Shaping a minibinder against a nucleotidyltransferase

The starting design is a minibinder of 66 residues that lays two helices against a largely helical patch of a nucleotidyltransferase. The structures and all effects on binding described here are a model's predictions, presumably reasonable but never measured.

Target sequence: MPITTSDFVAHVLENEINRELLVRLPPLKLPQCVLTAGCLFQTLWNYRSGRSPNWGVKDYDIFYFDDRDLSWEAEDDVIQTVKQALGSLSDRMEIRNQARVHLWYPEKFGKPYPPLKRVEEGIDRYLISCTRVGIRVDDGSVYAPDGFDDMWNGVLRVNPANVQPDLFKRKCVDFLARWPWLSISD

Starting binder sequence: RNFTEWEGQELYRRARALVTARNPGPFSGPEAALRRKRLRRLVEQFLDAGLTDPEAVIRAVLEALQ

Predicted starting complex, target first:
Amino acid sequence: MPITTSDFVAHVLENEINRELLVRLPPLKLPQCVLTAGCLFQTLWNYRSGRSPNWGVKDYDIFYFDDRDLSWEAEDDVIQTVKQALGSLSDRMEIRNQARVHLWYPEKFGKPYPPLKRVEEGIDRYLISCTRVGIRVDDGSVYAPDGFDDMWNGVLRVNPANVQPDLFKRKCVDFLARWPWLSISD
Amino acid sequence: RNFTEWEGQELYRRARALVTARNPGPFSGPEAALRRKRLRRLVEQFLDAGLTDPEAVIRAVLEALQ
Repeated sequence: MPITTSDFVAHVLENEINRELLVRLPPLKLPQCVLTAGCLFQTLWNYRSGRSPNWGVKDYDIFYFDDRDLSWEAEDDVIQTVKQALGSLSDRMEIRNQARVHLWYPEKFGKPYPPLKRVEEGIDRYLISCTRVGIRVDDGSVYAPDGFDDMWNGVLRVNPANVQPDLFKRKCVDFLARWPWLSISD
Repeated sequence: RNFTEWEGQELYRRARALVTARNPGPFSGPEAALRRKRLRRLVEQFLDAGLTDPEAVIRAVLEALQ
């Protein structure tokens, strides 16, 4: 059964950490700030599995996009500001300026990565299509270019915008260890 | 270079955390920004000099900032 954007948001908000992030991040005025990735779709998979909303959710990914200063110190200033605002919630928070990814991604993963122009382009490049999802913290709007059907049904499909078979398989194996009902599709 | 962008940034973040724990302050202002830029350059310099052990880099940076 397909779920609506409203249904998706309702499930995501059952995770109290997601709720707190969506309250505490907007006042920080991070450019193009988006809550994204595992903390969203894994909360949904936990609901489908009858588990608590944050069970097995290892990281909470917070993206922003600011290309005005690409230095290490500028990104770390943002990271420290966010962690200070989050207090005891700051454990497991991953804050990344999507304007900097092209500077480290090729050396780390051995694959080219273009300079991005907006935060959504970082989400567009996730390995698995159904994981391409984000919530813009300023207005609560959802970015989900693949919709929610594969996500709800647990279908792990290669994203044609980022085909890396070994990394895709590793990520799928990691997810299947926690949610064995997921399936890998051609 | 003797280090990747990722390696340098991660060591900078660790060194900054140790420095900031002793002297917390605002994240803005020209003096604070200049000191953080100096810290980044010191981390970069020791990595370029061939120190690859993170603990050695952090010790060298902390000593240089005294």

The binder's first helix runs past the target's Trp104, Arg100 and Trp72 to the acidic Asp76 and Asp77. From the second helix, Arg36 and Arg40 form salt bridges with the target's Asp77 and Glu73. Each candidate is made from, and compared with, the best design so far, called the reference. Mutations are always in the binder.

The first candidate changes glutamine 9 to phenylalanine. Gln9 rests against the target's Trp72 and hydrogen-bonds to Glu75 and Arg100. The modelled interface improves greatly, and this becomes the reference. Phe9 gives up the hydrogen bonds but packs against Trp72, Glu75, Asp76 and Ile79, while the binder's Arg16 loses its salt bridge to Asp77. The broad ring probably buries this partly nonpolar surface better than an amide does.

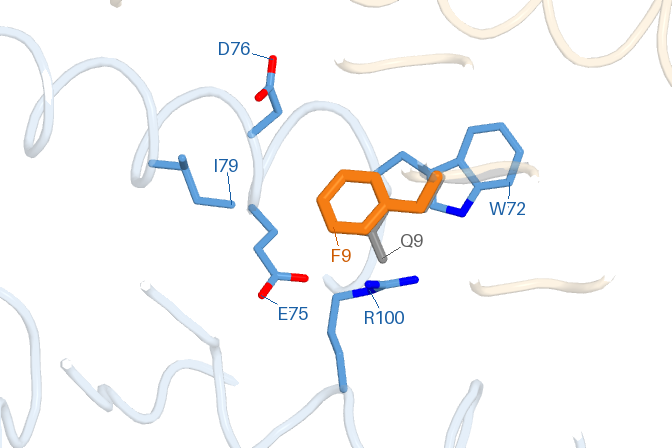
Glutamine 9 to phenylalanine beside Trp72, Glu75, Asp76, Ile79 and Arg100, with the old side chain gray, the new one orange and target residues blue. Dashes in these pictures mark polar contacts in a single prediction; the discussion ignores those that don't recur across predictions.

Next comes arginine 36 to lysine. In the reference, Arg36 touches the target's Glu73 and pairs with Asp77. The mutation is computed to be favorable and is kept. Lys36 makes the same contacts, and the binder's Arg16 recovers its salt bridge to Asp77. The smaller charged group may leave room for both to share that carboxylate.

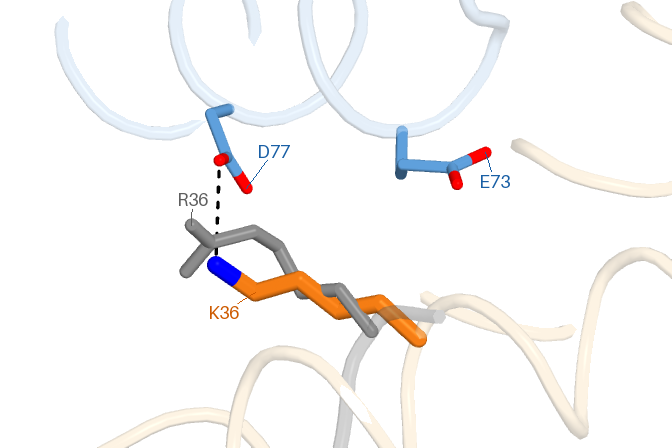
Arginine 36 to lysine, with the target's Glu73 and Asp77.

Glutamate 5 to tyrosine is then combined with valine 43 to lysine. Glu5 forms a salt bridge with the target's Arg100, hydrogen-bonds to Trp72, makes a backbone hydrogen bond with Glu107, and lies against Leu103 and Trp104. Val43 touches Trp72. The candidate ranks far worse and is dropped, with no reliable binding position found. Losing the glutamate's polar network is a plausible cause, but so is putting a charge beside Trp72.

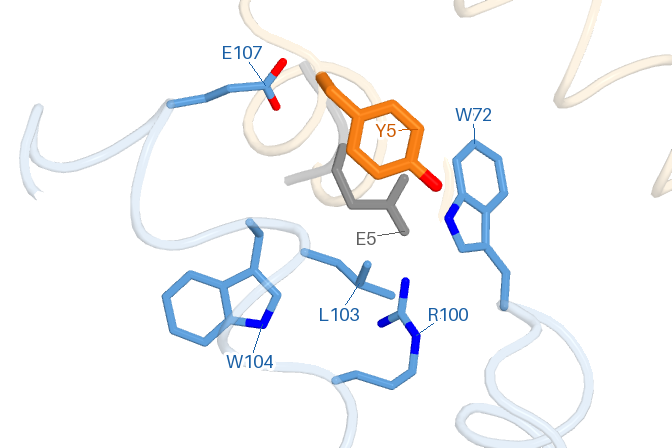
Glutamate 5 to tyrosine, overlaid on the reference pose near the target's Trp72, Arg100, Leu103, Trp104 and Glu107.

Another candidate takes tyrosine 12 to aspartate. Tyr12 lies across the target's Trp72, Glu73 and Asp76. The result falls far behind in the prediction, and the model cannot place the binder with confidence. Aspartate presumably covers too little of this surface, and its charge may also be repelled by the acids there.

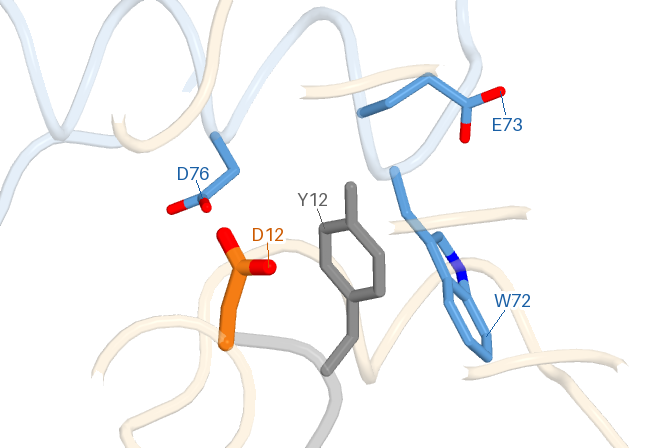
Tyrosine 12 to aspartate, overlaid on the reference pose near the target's Trp72, Glu73 and Asp76.

Glutamate 10 to phenylalanine alters a residue that only grazes the target's Arg96. This is expected to hurt binding, so the glutamate stays. Phe10 finds no lasting partner on the target. A weak attraction to the arginine may have been traded for an exposed nonpolar ring.

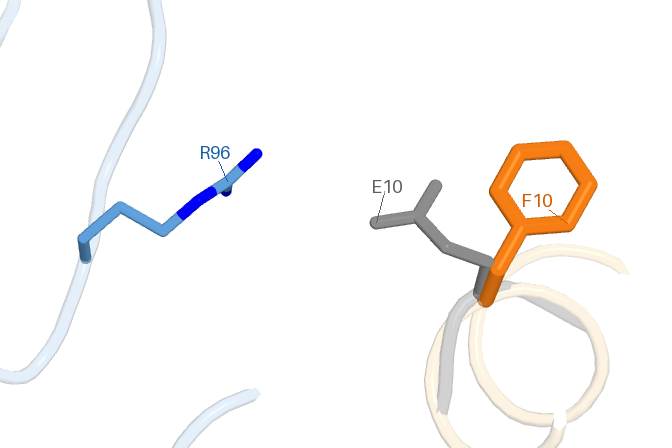
Glutamate 10 to phenylalanine, with the target's Arg96.

The next candidate pairs phenylalanine 3 to tryptophan with tryptophan 6 to methionine. Phe3 touches the target's Trp72, while Trp6 lies against Arg96, Trp104 and Lys108. The pair comes out ahead in the prediction, and both are carried forward. Trp3 still meets Trp72, Met6 keeps only Trp104, and the binder's Arg1 gains a salt bridge to Glu107. The end of the chain may settle better against the target, though neither mutation can be credited alone.

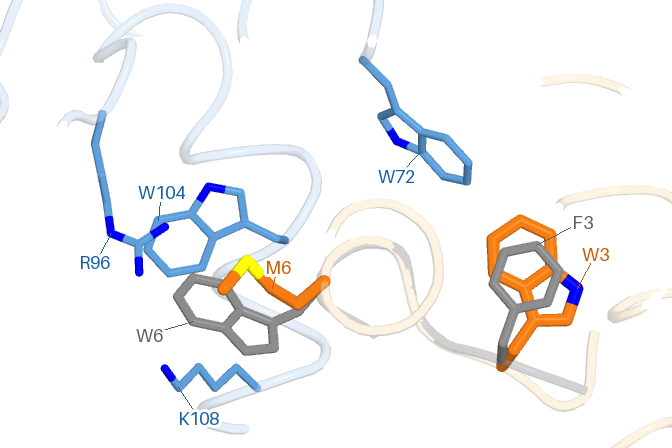
Phenylalanine 3 to tryptophan and tryptophan 6 to methionine, with the target's Trp72, Arg96, Trp104 and Lys108.

Asparagine 23 to aspartate is tested together with lysine 37 to arginine. Asn23 sits in a loop without stable target contact, and Lys37 just brushes the target's Glu73. The modelled interface deteriorates sharply, leaving no dependable pose, and the pair is set aside. Such marginal contacts do not explain the loss.

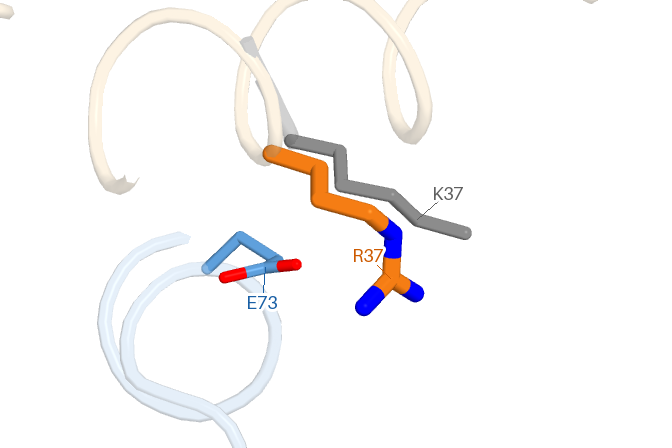
Lysine 37 to arginine, overlaid on the reference pose near the target's Glu73.

Leucine 34 to glutamate changes a second-helix residue with no regular target contact. The candidate ranks about level with the reference, which stands. Glu34 also stays clear of the target, although the binder's Met6 now touches Lys108. This position appears to tolerate a charge.

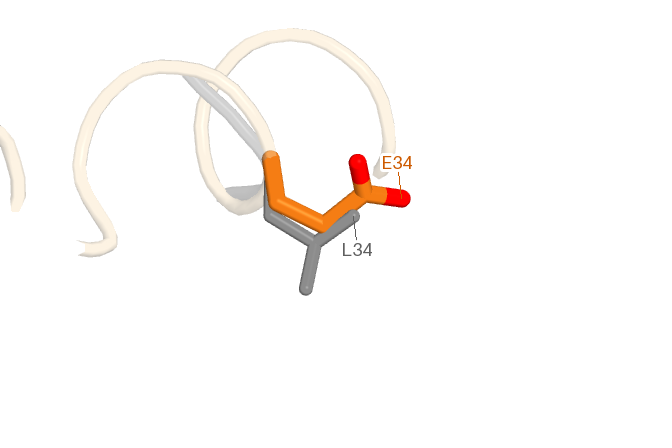
Leucine 34 to glutamate, with no target residue near enough to draw.

In the first helix, alanine 17 to glutamate lengthens a side chain that does not consistently reach the target. The prediction is essentially unchanged, and alanine is retained. Glu17 does form a salt bridge with the target's Lys83, but an ion pair at the rim may barely repay the cost of displacing water.

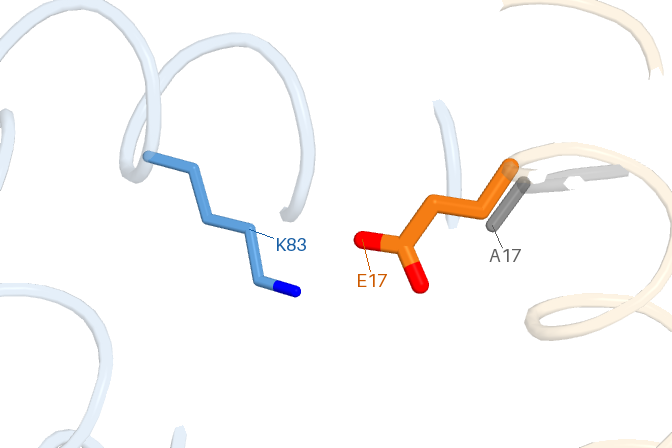
Alanine 17 to glutamate, with the target's Lys83.

Its neighbor is mutated next, leucine 18 to glutamine. Leu18 likewise has no persistent target contact. The mutation is computed to be strongly unfavorable and is discarded. Gln18 gains no contact either, so the interface offers no explanation. The leucine may support the binder's own hydrophobic core.

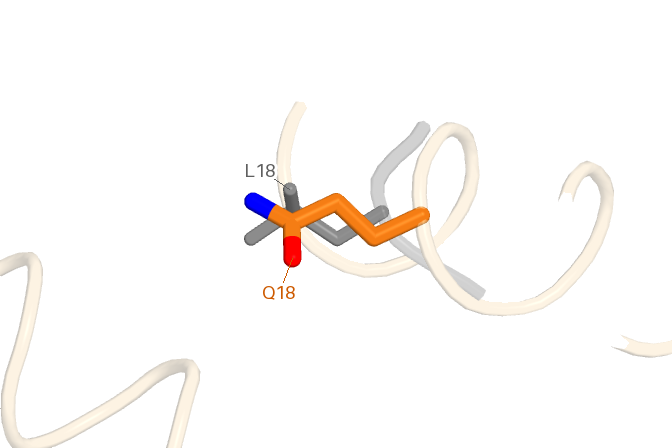
Leucine 18 to glutamine, with no target residue near enough to draw.

Tyrosine 12 to isoleucine returns to the ring that covers the target's Trp72, Glu73 and Asp76. This candidate ranks far worse, again without a trustworthy pose, and Tyr12 remains. Since an uncharged replacement fares as poorly as aspartate, the likely common cause is loss of the long, flat aromatic side chain.

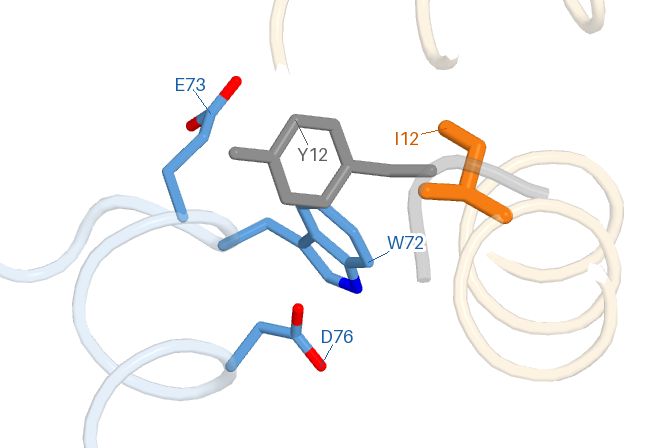
Tyrosine 12 to isoleucine, overlaid on the reference pose near the target's Trp72, Glu73 and Asp76.

Lysine 37 to arginine is now made alone, at the residue that skims the target's Glu73. It is expected to make little difference and is not adopted. Arg37 approaches Glu73 just as lightly. The earlier loss therefore probably came from Asp23, alone or in combination, perhaps through a disturbed loop.

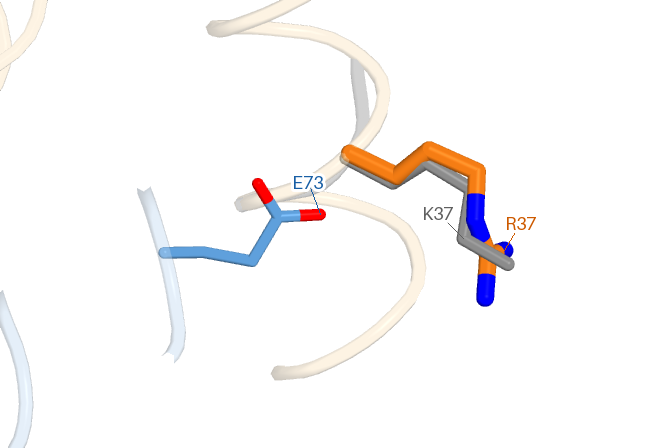
Lysine 37 to arginine, with the target's Glu73.

Proline 26 to tyrosine changes a loop residue that makes no sustained contact with the target. The modelled interface improves, giving a new reference. Tyr26 has no steady partner either, but the binder's Arg16 gains a hydrogen bond to the backbone of the target's Glu73. The effect seems indirect, possibly a small adjustment once proline no longer constrains the loop.

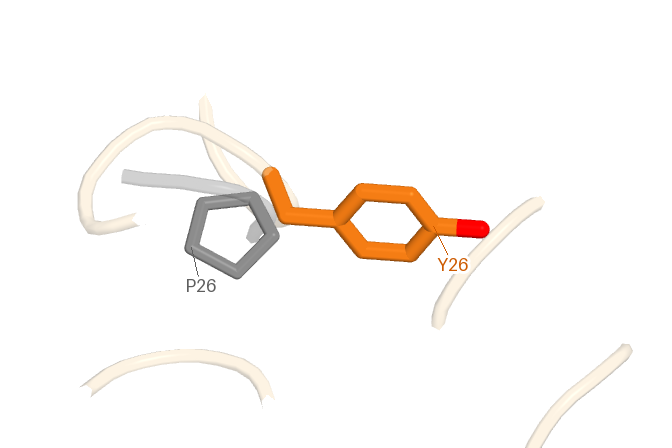
Proline 26 to tyrosine, with no target residue near enough to draw.

Phenylalanine 9 to leucine is then joined with lysine 36 to arginine. Phe9 packs against the target's Trp72, Glu75, Asp76 and Ile79, while Lys36 touches Glu73 and pairs with Asp77. The candidate comes out far behind in the prediction, and neither mutation is kept. Leu9 reaches only Trp72, and Arg36 holds Asp77 but leaves Glu73. The binder's Arg13 also stops packing on Asp76, and Arg16 loses its new hydrogen bond. Leucine probably underfills the site, although arginine already ranked below lysine at position 36 and may share the blame.

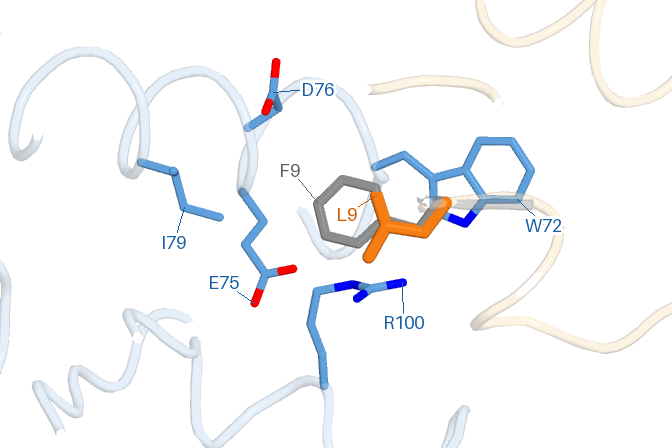
Phenylalanine 9 to leucine, with the target's Trp72, Glu75, Asp76, Ile79 and Arg100.

Arginine 16 to proline replaces a residue that bonds to the backbone of the target's Glu73 and forms salt bridges with Asp76 and Asp77. The mutation is computed to be highly unfavorable, yields no convincing pose, and is rejected. Proline cannot make these interactions and tends to break helices, so both effects may contribute.

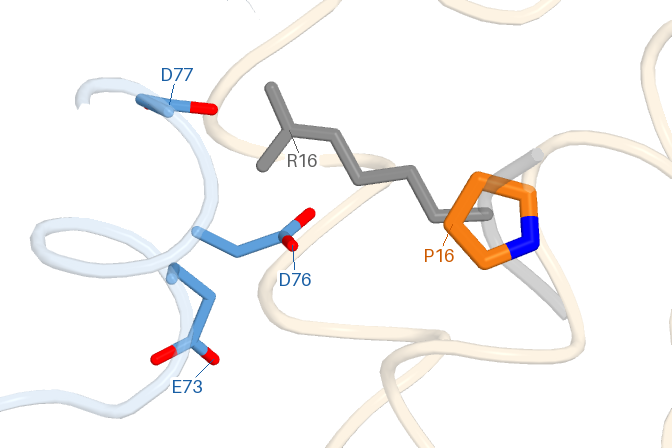
Arginine 16 to proline, overlaid on the reference pose near the target's Glu73, Asp76 and Asp77.

The best design overall is the reference that gained Tyr26, which also carries Trp3, Met6, Phe9 and Lys36. It ranks far better than the start, and its interface is predicted with confidence.

Final binder sequence: RNWTEMEGFELYRRARALVTARNPGYFSGPEAALRKKRLRRLVEQFLDAGLTDPEAVIRAVLEALQ

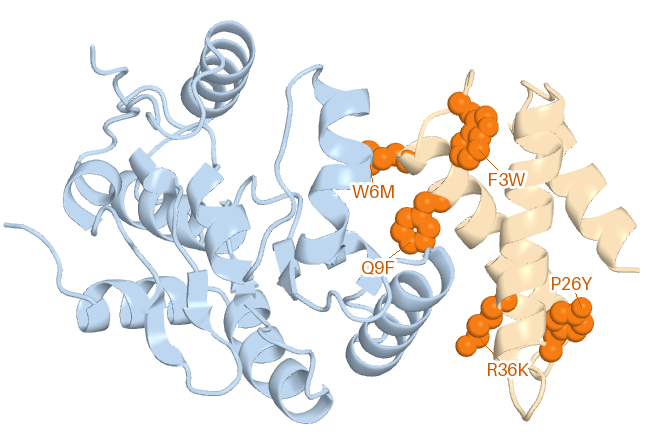
The final complex, with the target pale blue, the binder pale orange and side chains that differ from the start as orange spheres.

For this target, the predictions favor aromatic side chains around its Trp72, above all the binder's Phe9, which extends to Ile79, and Tyr12. They also favor positive residues facing the target's Glu73, Asp76 and Asp77, supplied by Arg13, Arg16, Arg40 and Lys36, with lysine preferred to arginine at 36. Toward the target's Arg100 and Trp104, the best model keeps an acid at binder position 5 and uses Trp3 with Met6, though these were tested only in pairs of mutations.

The predictions argue against aspartate or isoleucine at binder position 12, proline at 16, phenylalanine at 10 and probably leucine at 9. An extra salt bridge at the rim brings no computed gain. Positions away from the target also need care, since the models favor leucine at 18, tyrosine at 26 and probably asparagine at 23.